# Side-chain replacements in a minibinder for ribosome-recycling factor

A phenylalanine on a loop is the landmark of this site on the target, ribosome-recycling factor from Winkia. Side chains from both helices of a 70-residue minibinder gather around it.

Target sequence: MIQEVLTDCENRMKKALSFTREEFSNIRTGRANTSMFDSIQVDYYGAPTPLMQLASFNIPEARTVIVNPFDKGAMDSIIKAIRESDLGVNPTDDGKIIRVTLPALTEERRKEYVKLAKTKAEEGRIAVRGIRRKGMDQLDEIKKDGDAGEDEVERAQKDLESLTKTYVEKVDKVMEAKEEELLTI

Starting binder: SGRRRRLIRKYKRRLRAYQKLARKQRKELREMRAAGDPEYDEQIRQTEYRLARSRARIAELKAAIRELEQ

Modelled complex:
Amino acid sequence: MIQEVLTDCENRMKKALSFTREEFSNIRTGRANTSMFDSIQVDYYGAPTPLMQLASFNIPEARTVIVNPFDKGAMDSIIKAIRESDLGVNPTDDGKIIRVTLPALTEERRKEYVKLAKTKAEEGRIAVRGIRRKGMDQLDEIKKDGDAGEDEVERAQKDLESLTKTYVEKVDKVMEAKEEELLTI
Amino acid sequence: SGRRRRLIRKYKRRLRAYQKLARKQRKELREMRAAGDPEYDEQIRQTEYRLARSRARIAELKAAIRELEQ
């Protein structure tokens, strides 16, 4: 009963954190990462195939991705798919690998994205604290119904506060990492 | 029916493509492992994941073809 409340709260806090991370992944940094290719589909021998399935990726510099196709016969199809994507890049190749270079973000755009990230992080912290509030209400009801001892409920409330602090700190760390990515060129 | 035959041909083409891809992924994986360079550790992990996904797709296509051919 009490343990079920704490477990449910933690599962919900994990989901809130995961949603915050997903929201940050949607904020373009001007820095390369392989997730930027997640939505790109390539016509591979008549089969629509995710680009991520067809190549290995290396990031030698902050704004450069090296795409190394497992099958060089797919080179032209991969280049076409990248060029036609929403990334706004013009890939180059040397016959063996494909190089994608991202344009740098302007200072104004970087500041805009930091502000957006801060807003999303606050939403995440609010969600975590809301889960705590509901969990505290549930523990109070257990206490009022006499379904558990007062000492047991008090320990659970302490554990819920500790859990909340942990997940708020995790949101803070994700925000700090995102801000660092956005401000570093 | 003609529609069934077209679907079987489509799935067989896709199956051969994924079998080719899995062979290429295995080759790349062996080469990276043989190099023994820790800088490849992340690429090895990614390639292991991609190879597993290719094998899963191959199994799905084989099952679909068997169902259509009865």
């Amino acid at each position: 009963m009490i343990q079920e409340v704490l477990t449910d709260c933690e599962n919900r806090m994990k989901k809130a954190l995961s949603f915050t991370r997903e929201e940050f992944s949607n904020i373009r940094t001007g820095r390369a990462n392989t997730s930027m290719f997640d939505s790109i589909q390539v016509d591979y021998y008549g089969a629509p195939t995710p680009l991520m399935q067809l190549a290995s990726f290396n990031i030698p510099e902050a704004r450069t991705v090296i795409v190394n196709p497992f099958d060089k016969g797919a080179m032209d199809s991969i280049i076409k798919a990248i060029r036609e994507s929403d990334l706004g890049v013009n890939p180059t190749d040397d016959g063996k690998i494909i190089r994608v270079t991202l344009p740098a973000l302007t200072e104004e755009r970087r500041k805009e994205y930091v502000k957006l990230a801060k807003t999303k992080a606050e939403e995440g912290r609010i969600a975590v604290r809301g889960i705590r509030r509901k969990g505290m209400d549930q523990l109070d009801e257990i206490k009022k119904d006499g379904d558990a001892g007062e000492d047991e409920v008090e320990r659970a409330q302490k554990d819920l506060e500790s859990l909340t602090k942990t997940y708020v700190e995790k949101v803070d760390k994700v925000m700090e990492a995102k801000e660092e990515e956005l401000l570093t060129i | 029916s003609g529609r069934r035959r077209r679907l079987i041909r489509k799935y067989k083409r896709r199956l051969r493509a994924y079998q080719k891809l899995a062979r290429k992924q295995r080759k790349e994986l062996r080469e990276m492992r043989a190099a023994g360079d820790p800088e490849y550790d992340e690429q090895i992990r990614q390639t292991e994941y991609r190879l597993a996904r290719s094998r899963a797709r191959i199994a799905e296509l084989k099952a679909a073809i068997r169902e259509l051919e009865q």

That residue is target Phe70. The binder's first helix also lies against target Tyr44 and Tyr45, while its second meets target Met52 and Gln53. All structures and binding changes described here are computed, and none is measured. Each variant is made from the working design, the best so far, and compared with it.

Variant 1. Replacing binder Lys20 with Arg makes predicted binding stronger. In the first helix, the lysine rests against target Tyr45 and hydrogen-bonds to it, whereas the arginine keeps the packing without the bond. Its flat guanidinium group may suit the aromatic ring, though the contacts alone do not explain the gain. Arg20 joins the working design.

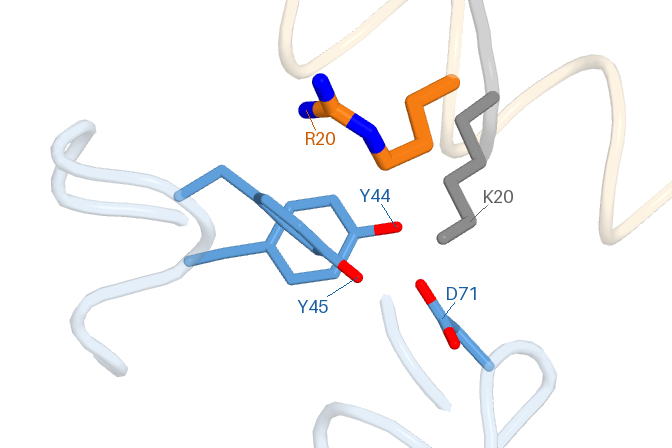
Binder Lys20 to Arg, with the old side chain in gray, the new one in orange, and target Tyr44, Tyr45 and Asp71 in blue. Dashes in these pictures mark polar contacts in a single prediction; the text counts only contacts that most of the models share.

Variant 2. With binder Ala17 to Tyr, computed binding goes down sharply. The alanine's methyl group sits against target Tyr44, and the variant cannot be placed on the target with confidence. The first helix probably approaches too closely here to admit a large ring, so Ala17 stays.

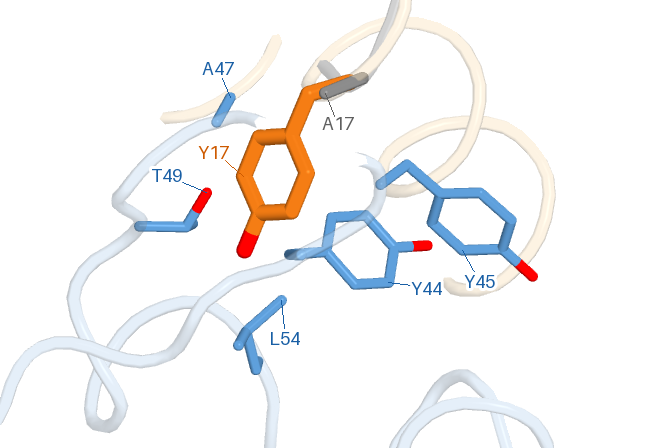
Binder Ala17 to Tyr, overlaid on the working design's pose, near target Tyr44, Tyr45 and Leu54.

Variant 3. Binder Lys24 to Arg is predicted to be strongly deleterious. The lysine lies against target Asp71, but no reliable arrangement emerges with arginine. Both are positively charged, which suggests that size or shape matters at this first-helix position. The lysine is kept.

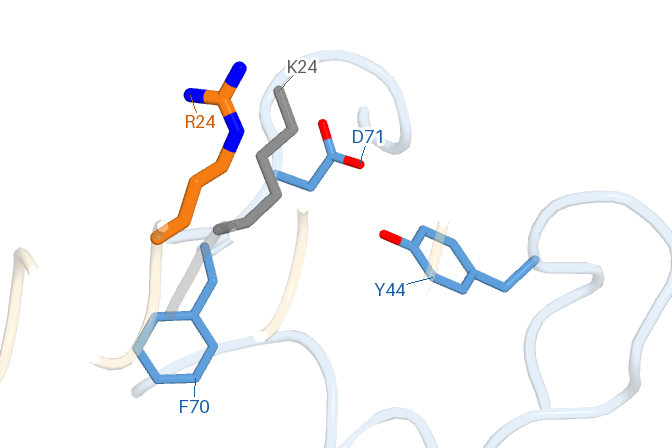
Binder Lys24 to Arg beside target Tyr44, Phe70 and Asp71.

Variant 4. Pairing binder Arg13 to Ala with Ser54 to Asn leaves predicted binding much weaker. Arg13 touches target Gly46 from the first helix, and Ser54 hydrogen-bonds to target Gln53 from the second. The variant's placement is uncertain. Lost packing, a disturbed hydrogen bond or both could be responsible, and neither replacement is adopted.

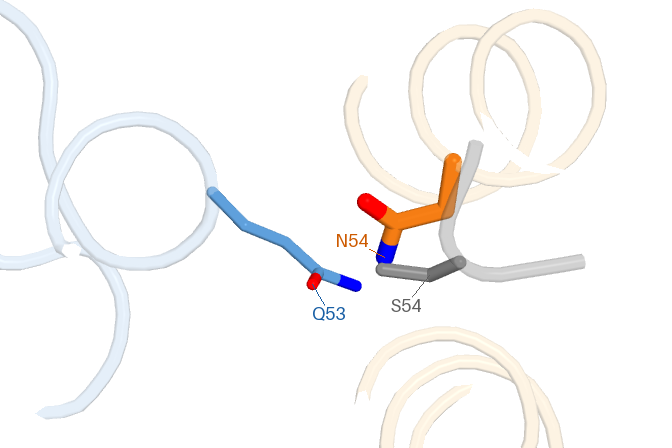
Binder Ser54 to Asn with target Gln53.

Variant 5. Computed binding falls steeply when binder Gln25 changes to Thr. The glutamine reaches from the first helix to hydrogen-bond with the backbone of target Gln53 and lean on Phe70. Threonine gives no dependable complex to inspect, but it may offer too little length and nonpolar surface to serve either contact. Gln25 remains.

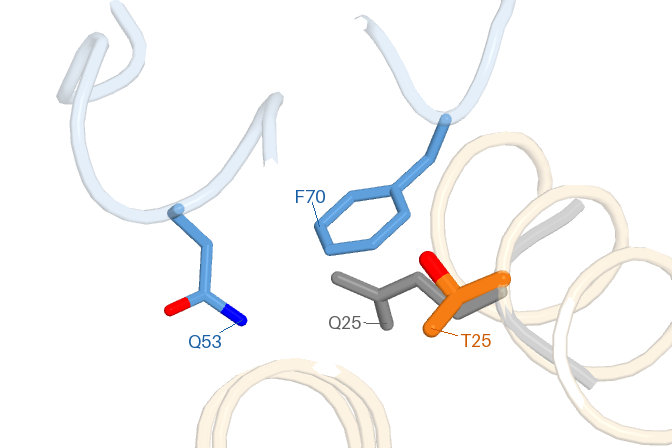
Binder Gln25 to Thr, superimposed on the working design's pose, with target Gln53 and Phe70.

Variant 6. Binder Lys24 to Val together with Gln46 to Trp is predicted to be highly deleterious. Lys24 meets target Asp71, while Gln46, on the second helix, fits against target Ser56 and Phe57 and hydrogen-bonds to the latter's backbone. The new contacts cannot be trusted. Valine removes a charge and tryptophan adds bulk, so either could be at fault, and both are dropped.

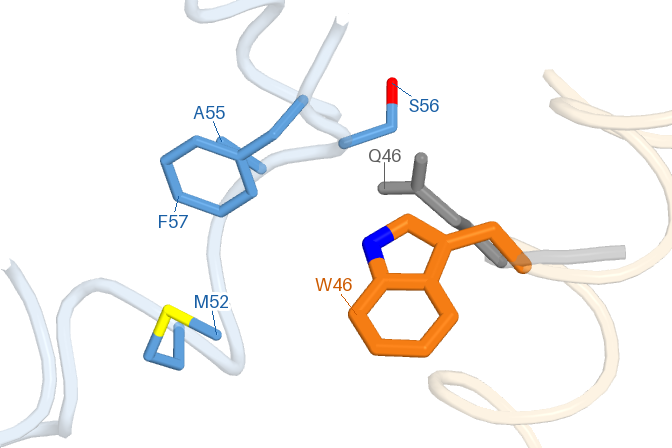
Binder Gln46 to Trp, overlaid on the working design's pose, near target Met52, Ala55, Ser56 and Phe57.

Variant 7. Predicted binding is far weaker with binder Arg13 to Thr. Arginine lies against target Gly46, and the threonine variant finds no convincing position. Glycine has no side chain to offer, so a long binder residue may be needed to reach this loop. The working design keeps Arg13.

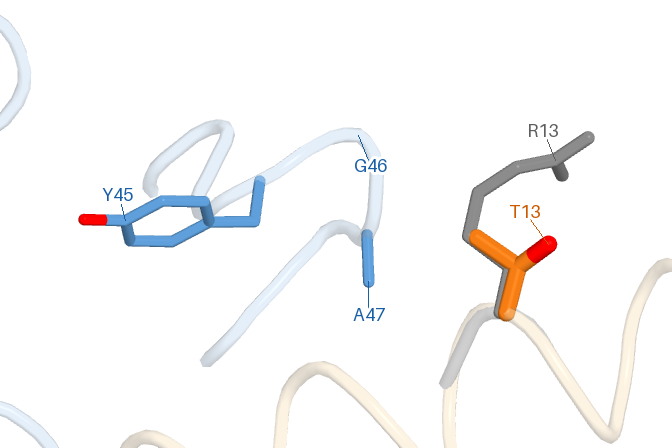
Binder Arg13 to Thr, set on the working design's pose, beside target Tyr45, Gly46 and Ala47.

Variant 8. Changing binder Arg20 to Ala sends computed binding down a long way. Arginine covers target Tyr45, whereas the alanine variant has no well-defined placement. Both lysine and arginine reach that tyrosine, and a methyl group is probably too short to do so. Arg20 is retained.

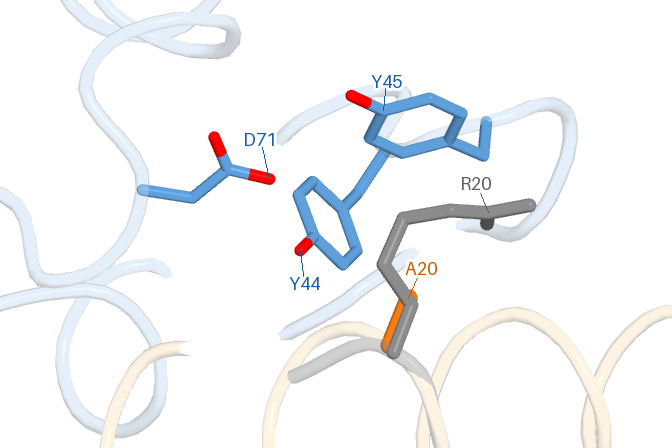
Binder Arg20 to Ala, overlaid on the working design's pose, with target Tyr44, Tyr45 and Asp71.

Variant 9. Binder Gln46 to Val makes predicted binding much weaker. Glutamine packs along target Ser56 and Phe57 and bonds to that strand's backbone, while the complex with valine is uncertain. A short, branched hydrocarbon has neither the reach nor the amide of glutamine, and either lack may matter. Gln46 stays.

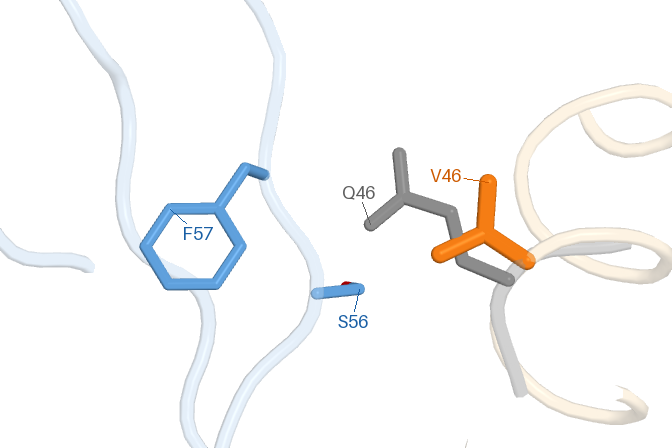
Binder Gln46 to Val, superimposed on the working design's pose, beside target Ser56 and Phe57.

Variant 10. Binder Arg13 to Lys is predicted to be neutral. Lysine touches target Gly46 just as arginine does. Set beside the threonine result, this suggests that a long, positively charged side chain suits the position, without separating length from charge. The working design is unchanged.

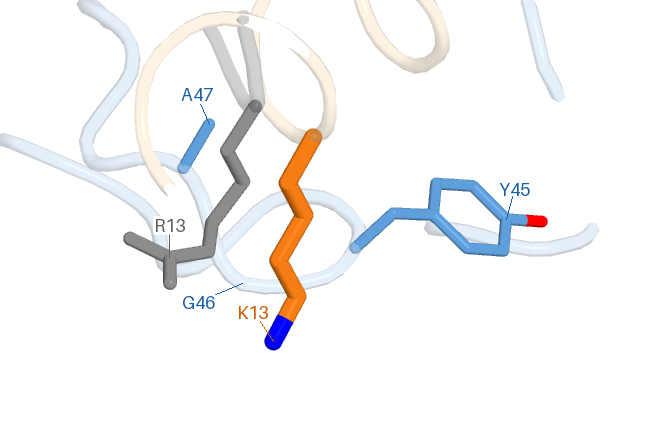
Binder Arg13 to Lys near target Tyr45, Gly46 and Ala47.

Variant 11. With binder Thr47 to Ile, computed binding stays about level. Either side chain meets target Phe70 from the second helix, although neighboring binder Gln46 loses its packing against target Ser56 in the variant. Extra hydrocarbon brings no evident net advantage here, and Thr47 is kept.

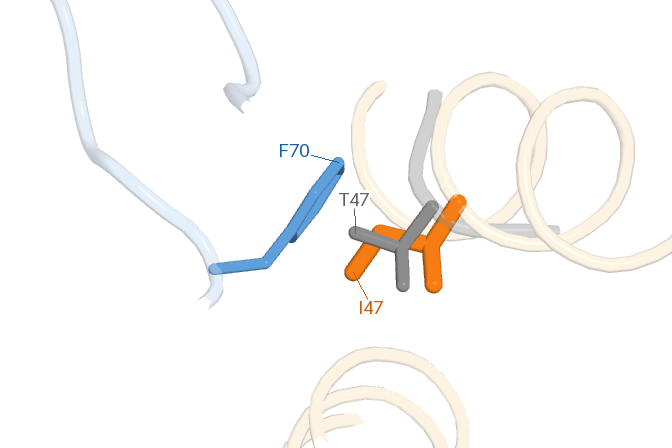
Binder Thr47 to Ile with target Phe70.

Variant 12. Combining binder Tyr18 to Asp with Arg50 to Phe weakens predicted binding greatly. Tyr18, on the first helix, only grazes target Thr49, Pro50 and Gln53. Arg50, on the second, contacts target Met52, Gln53 and Phe70 and hydrogen-bonds to the Met52 backbone. The variant cannot be positioned reliably. The new negative charge, the rigid ring or both might be responsible, and neither is carried forward.

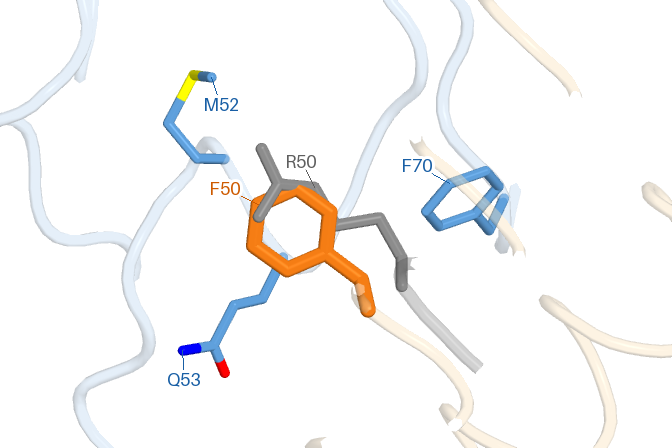
Binder Arg50 to Phe among target Met52, Gln53 and Phe70.

Variant 13. Computed binding goes up with binder Arg50 to Lys. Lysine preserves the hydrogen bond to the target Met52 backbone and the packing against Met52 and Phe70, and its own backbone still bonds to target Gln53. It gives up packing against Gln53 and adds a bond to the backbone of target Ala55. The slimmer side chain may fit this spot more easily, so the extra bond need not be the cause. Lys50 enters the working design.

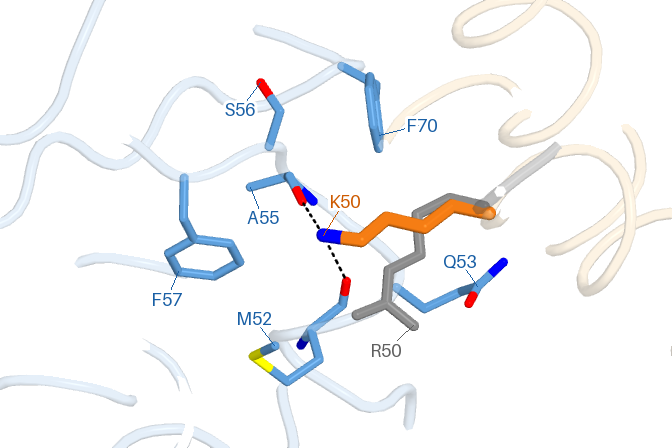
Binder Arg50 to Lys among target Met52, Gln53, Ala55 and Phe70.

Variant 14. Binder Arg14 to Tyr plus Glu28 to Phe is predicted to be beneficial. Both lie on the first helix. Where arginine touches only target Ala47, tyrosine spreads across Gly46, Ala47 and Pro48. Glutamate hydrogen-bonds to target Asn68 and touches Phe70, while phenylalanine forgoes the bond and packs against Ser56, Asn68 and Phe70. Meanwhile, packing against target Gln53 passes from binder Leu21 to Lys50. The two rings plausibly bury more surface, but their contributions cannot be separated. Both are carried forward.

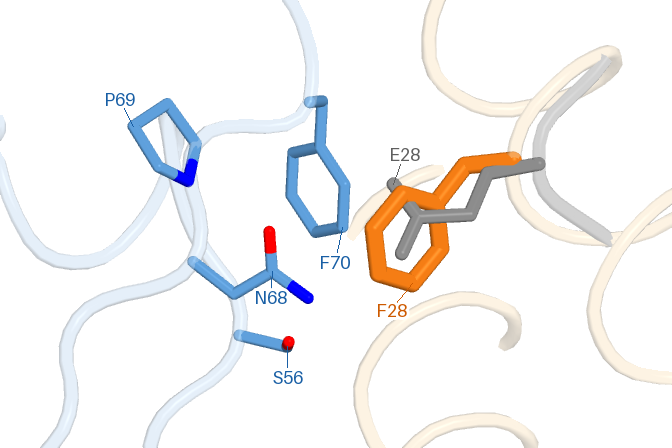
Binder Glu28 to Phe with target Ser56, Asn68, Pro69 and Phe70.

Variant 15. Predicted binding is essentially unchanged by binder Gln25 to Ile. Isoleucine still meets target Phe70 but cannot bond to the Gln53 backbone. Binder Gln46 also loses its packing against target Ser56 and its bond to Phe57, and binder Lys50 stops packing against target Gln53. Isoleucine's larger nonpolar surface may compensate where threonine's does not, although the surrounding design also differs from that of variant 5. Gln25 stays.

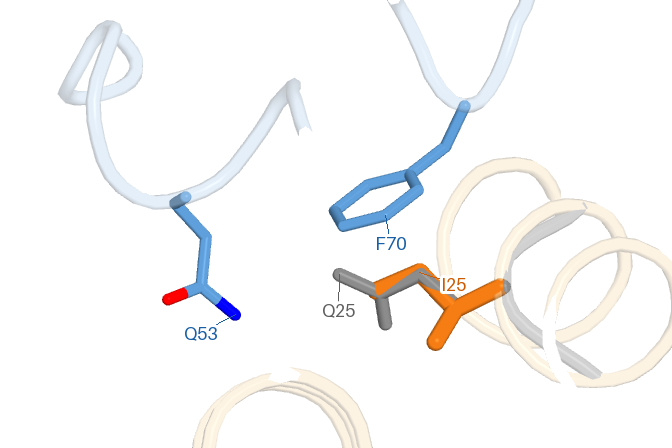
Binder Gln25 to Ile beside target Gln53 and Phe70.

Variant 16. Binder Lys50 to Met leaves computed binding about the same. Methionine retains the packing against target Met52, Gln53 and Phe70, along with the bond from its own backbone to Gln53, but loses the bonds to the Met52 and Ala55 backbones. Binder Gln46 trades packing against target Ser56 for a hydrogen bond to it. A slender, flexible chain therefore seems to matter more than charge at position 50. Lys50 is retained.

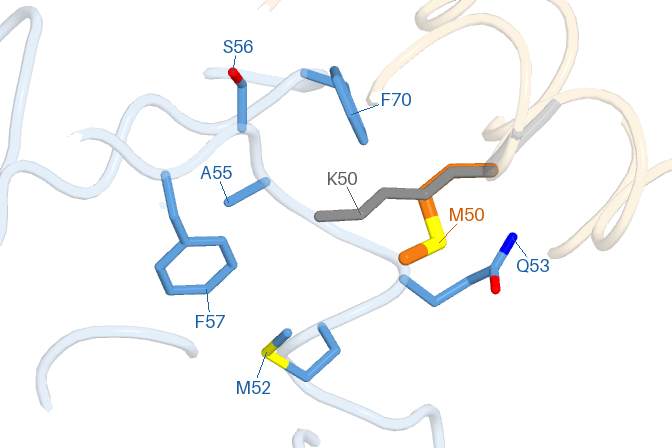
Binder Lys50 to Met among target Met52, Gln53, Ala55 and Phe70.

The best design overall is variant 14, which carries Arg14 to Tyr, Lys20 to Arg, Glu28 to Phe and Arg50 to Lys. Its predicted binding is far stronger than that of the start, and its interface is modelled with confidence.

Final binder: SGRRRRLIRKYKRYLRAYQRLARKQRKFLREMRAAGDPEYDEQIRQTEYKLARSRARIAELKAAIRELEQ

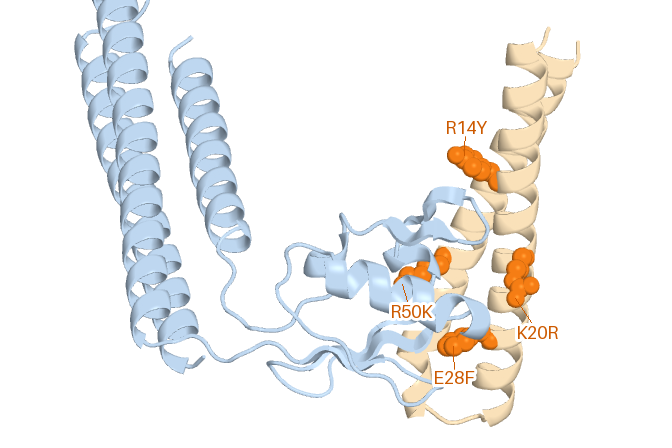
The whole final complex, with the target in pale blue, the binder in pale orange and the side chains that differ from the start as orange spheres.

The predictions favor a binder that surrounds target Phe70, here with Leu21, Lys24, Gln25, Phe28, Thr47 and Lys50. Isoleucine is tolerated at binder position 25 or 47, and position 50 does best with a slender lysine or methionine. Aromatic rings at binder positions 14 and 28 are favored as a pair.

Along target Tyr44 to Gly46, the predictions prefer a small alanine at binder position 17 and long, positively charged side chains at 13 and 20. In the final model, binder Arg20 both packs against and hydrogen-bonds to target Tyr45, and it forms a salt bridge with target Asp71. The second helix supplies further polar anchors, with binder Gln43, Gln46 and Ser54 bonding to target Ser56, the Phe57 backbone and Gln53, respectively.

The replacements to avoid, on these predictions, are a bulky ring at binder position 17, arginine at 24, threonine at 25, and short side chains at 13, 20 or 46. Reach and shape appear to count heavily at this site, and conserving charge alone does not ensure that predicted binding holds.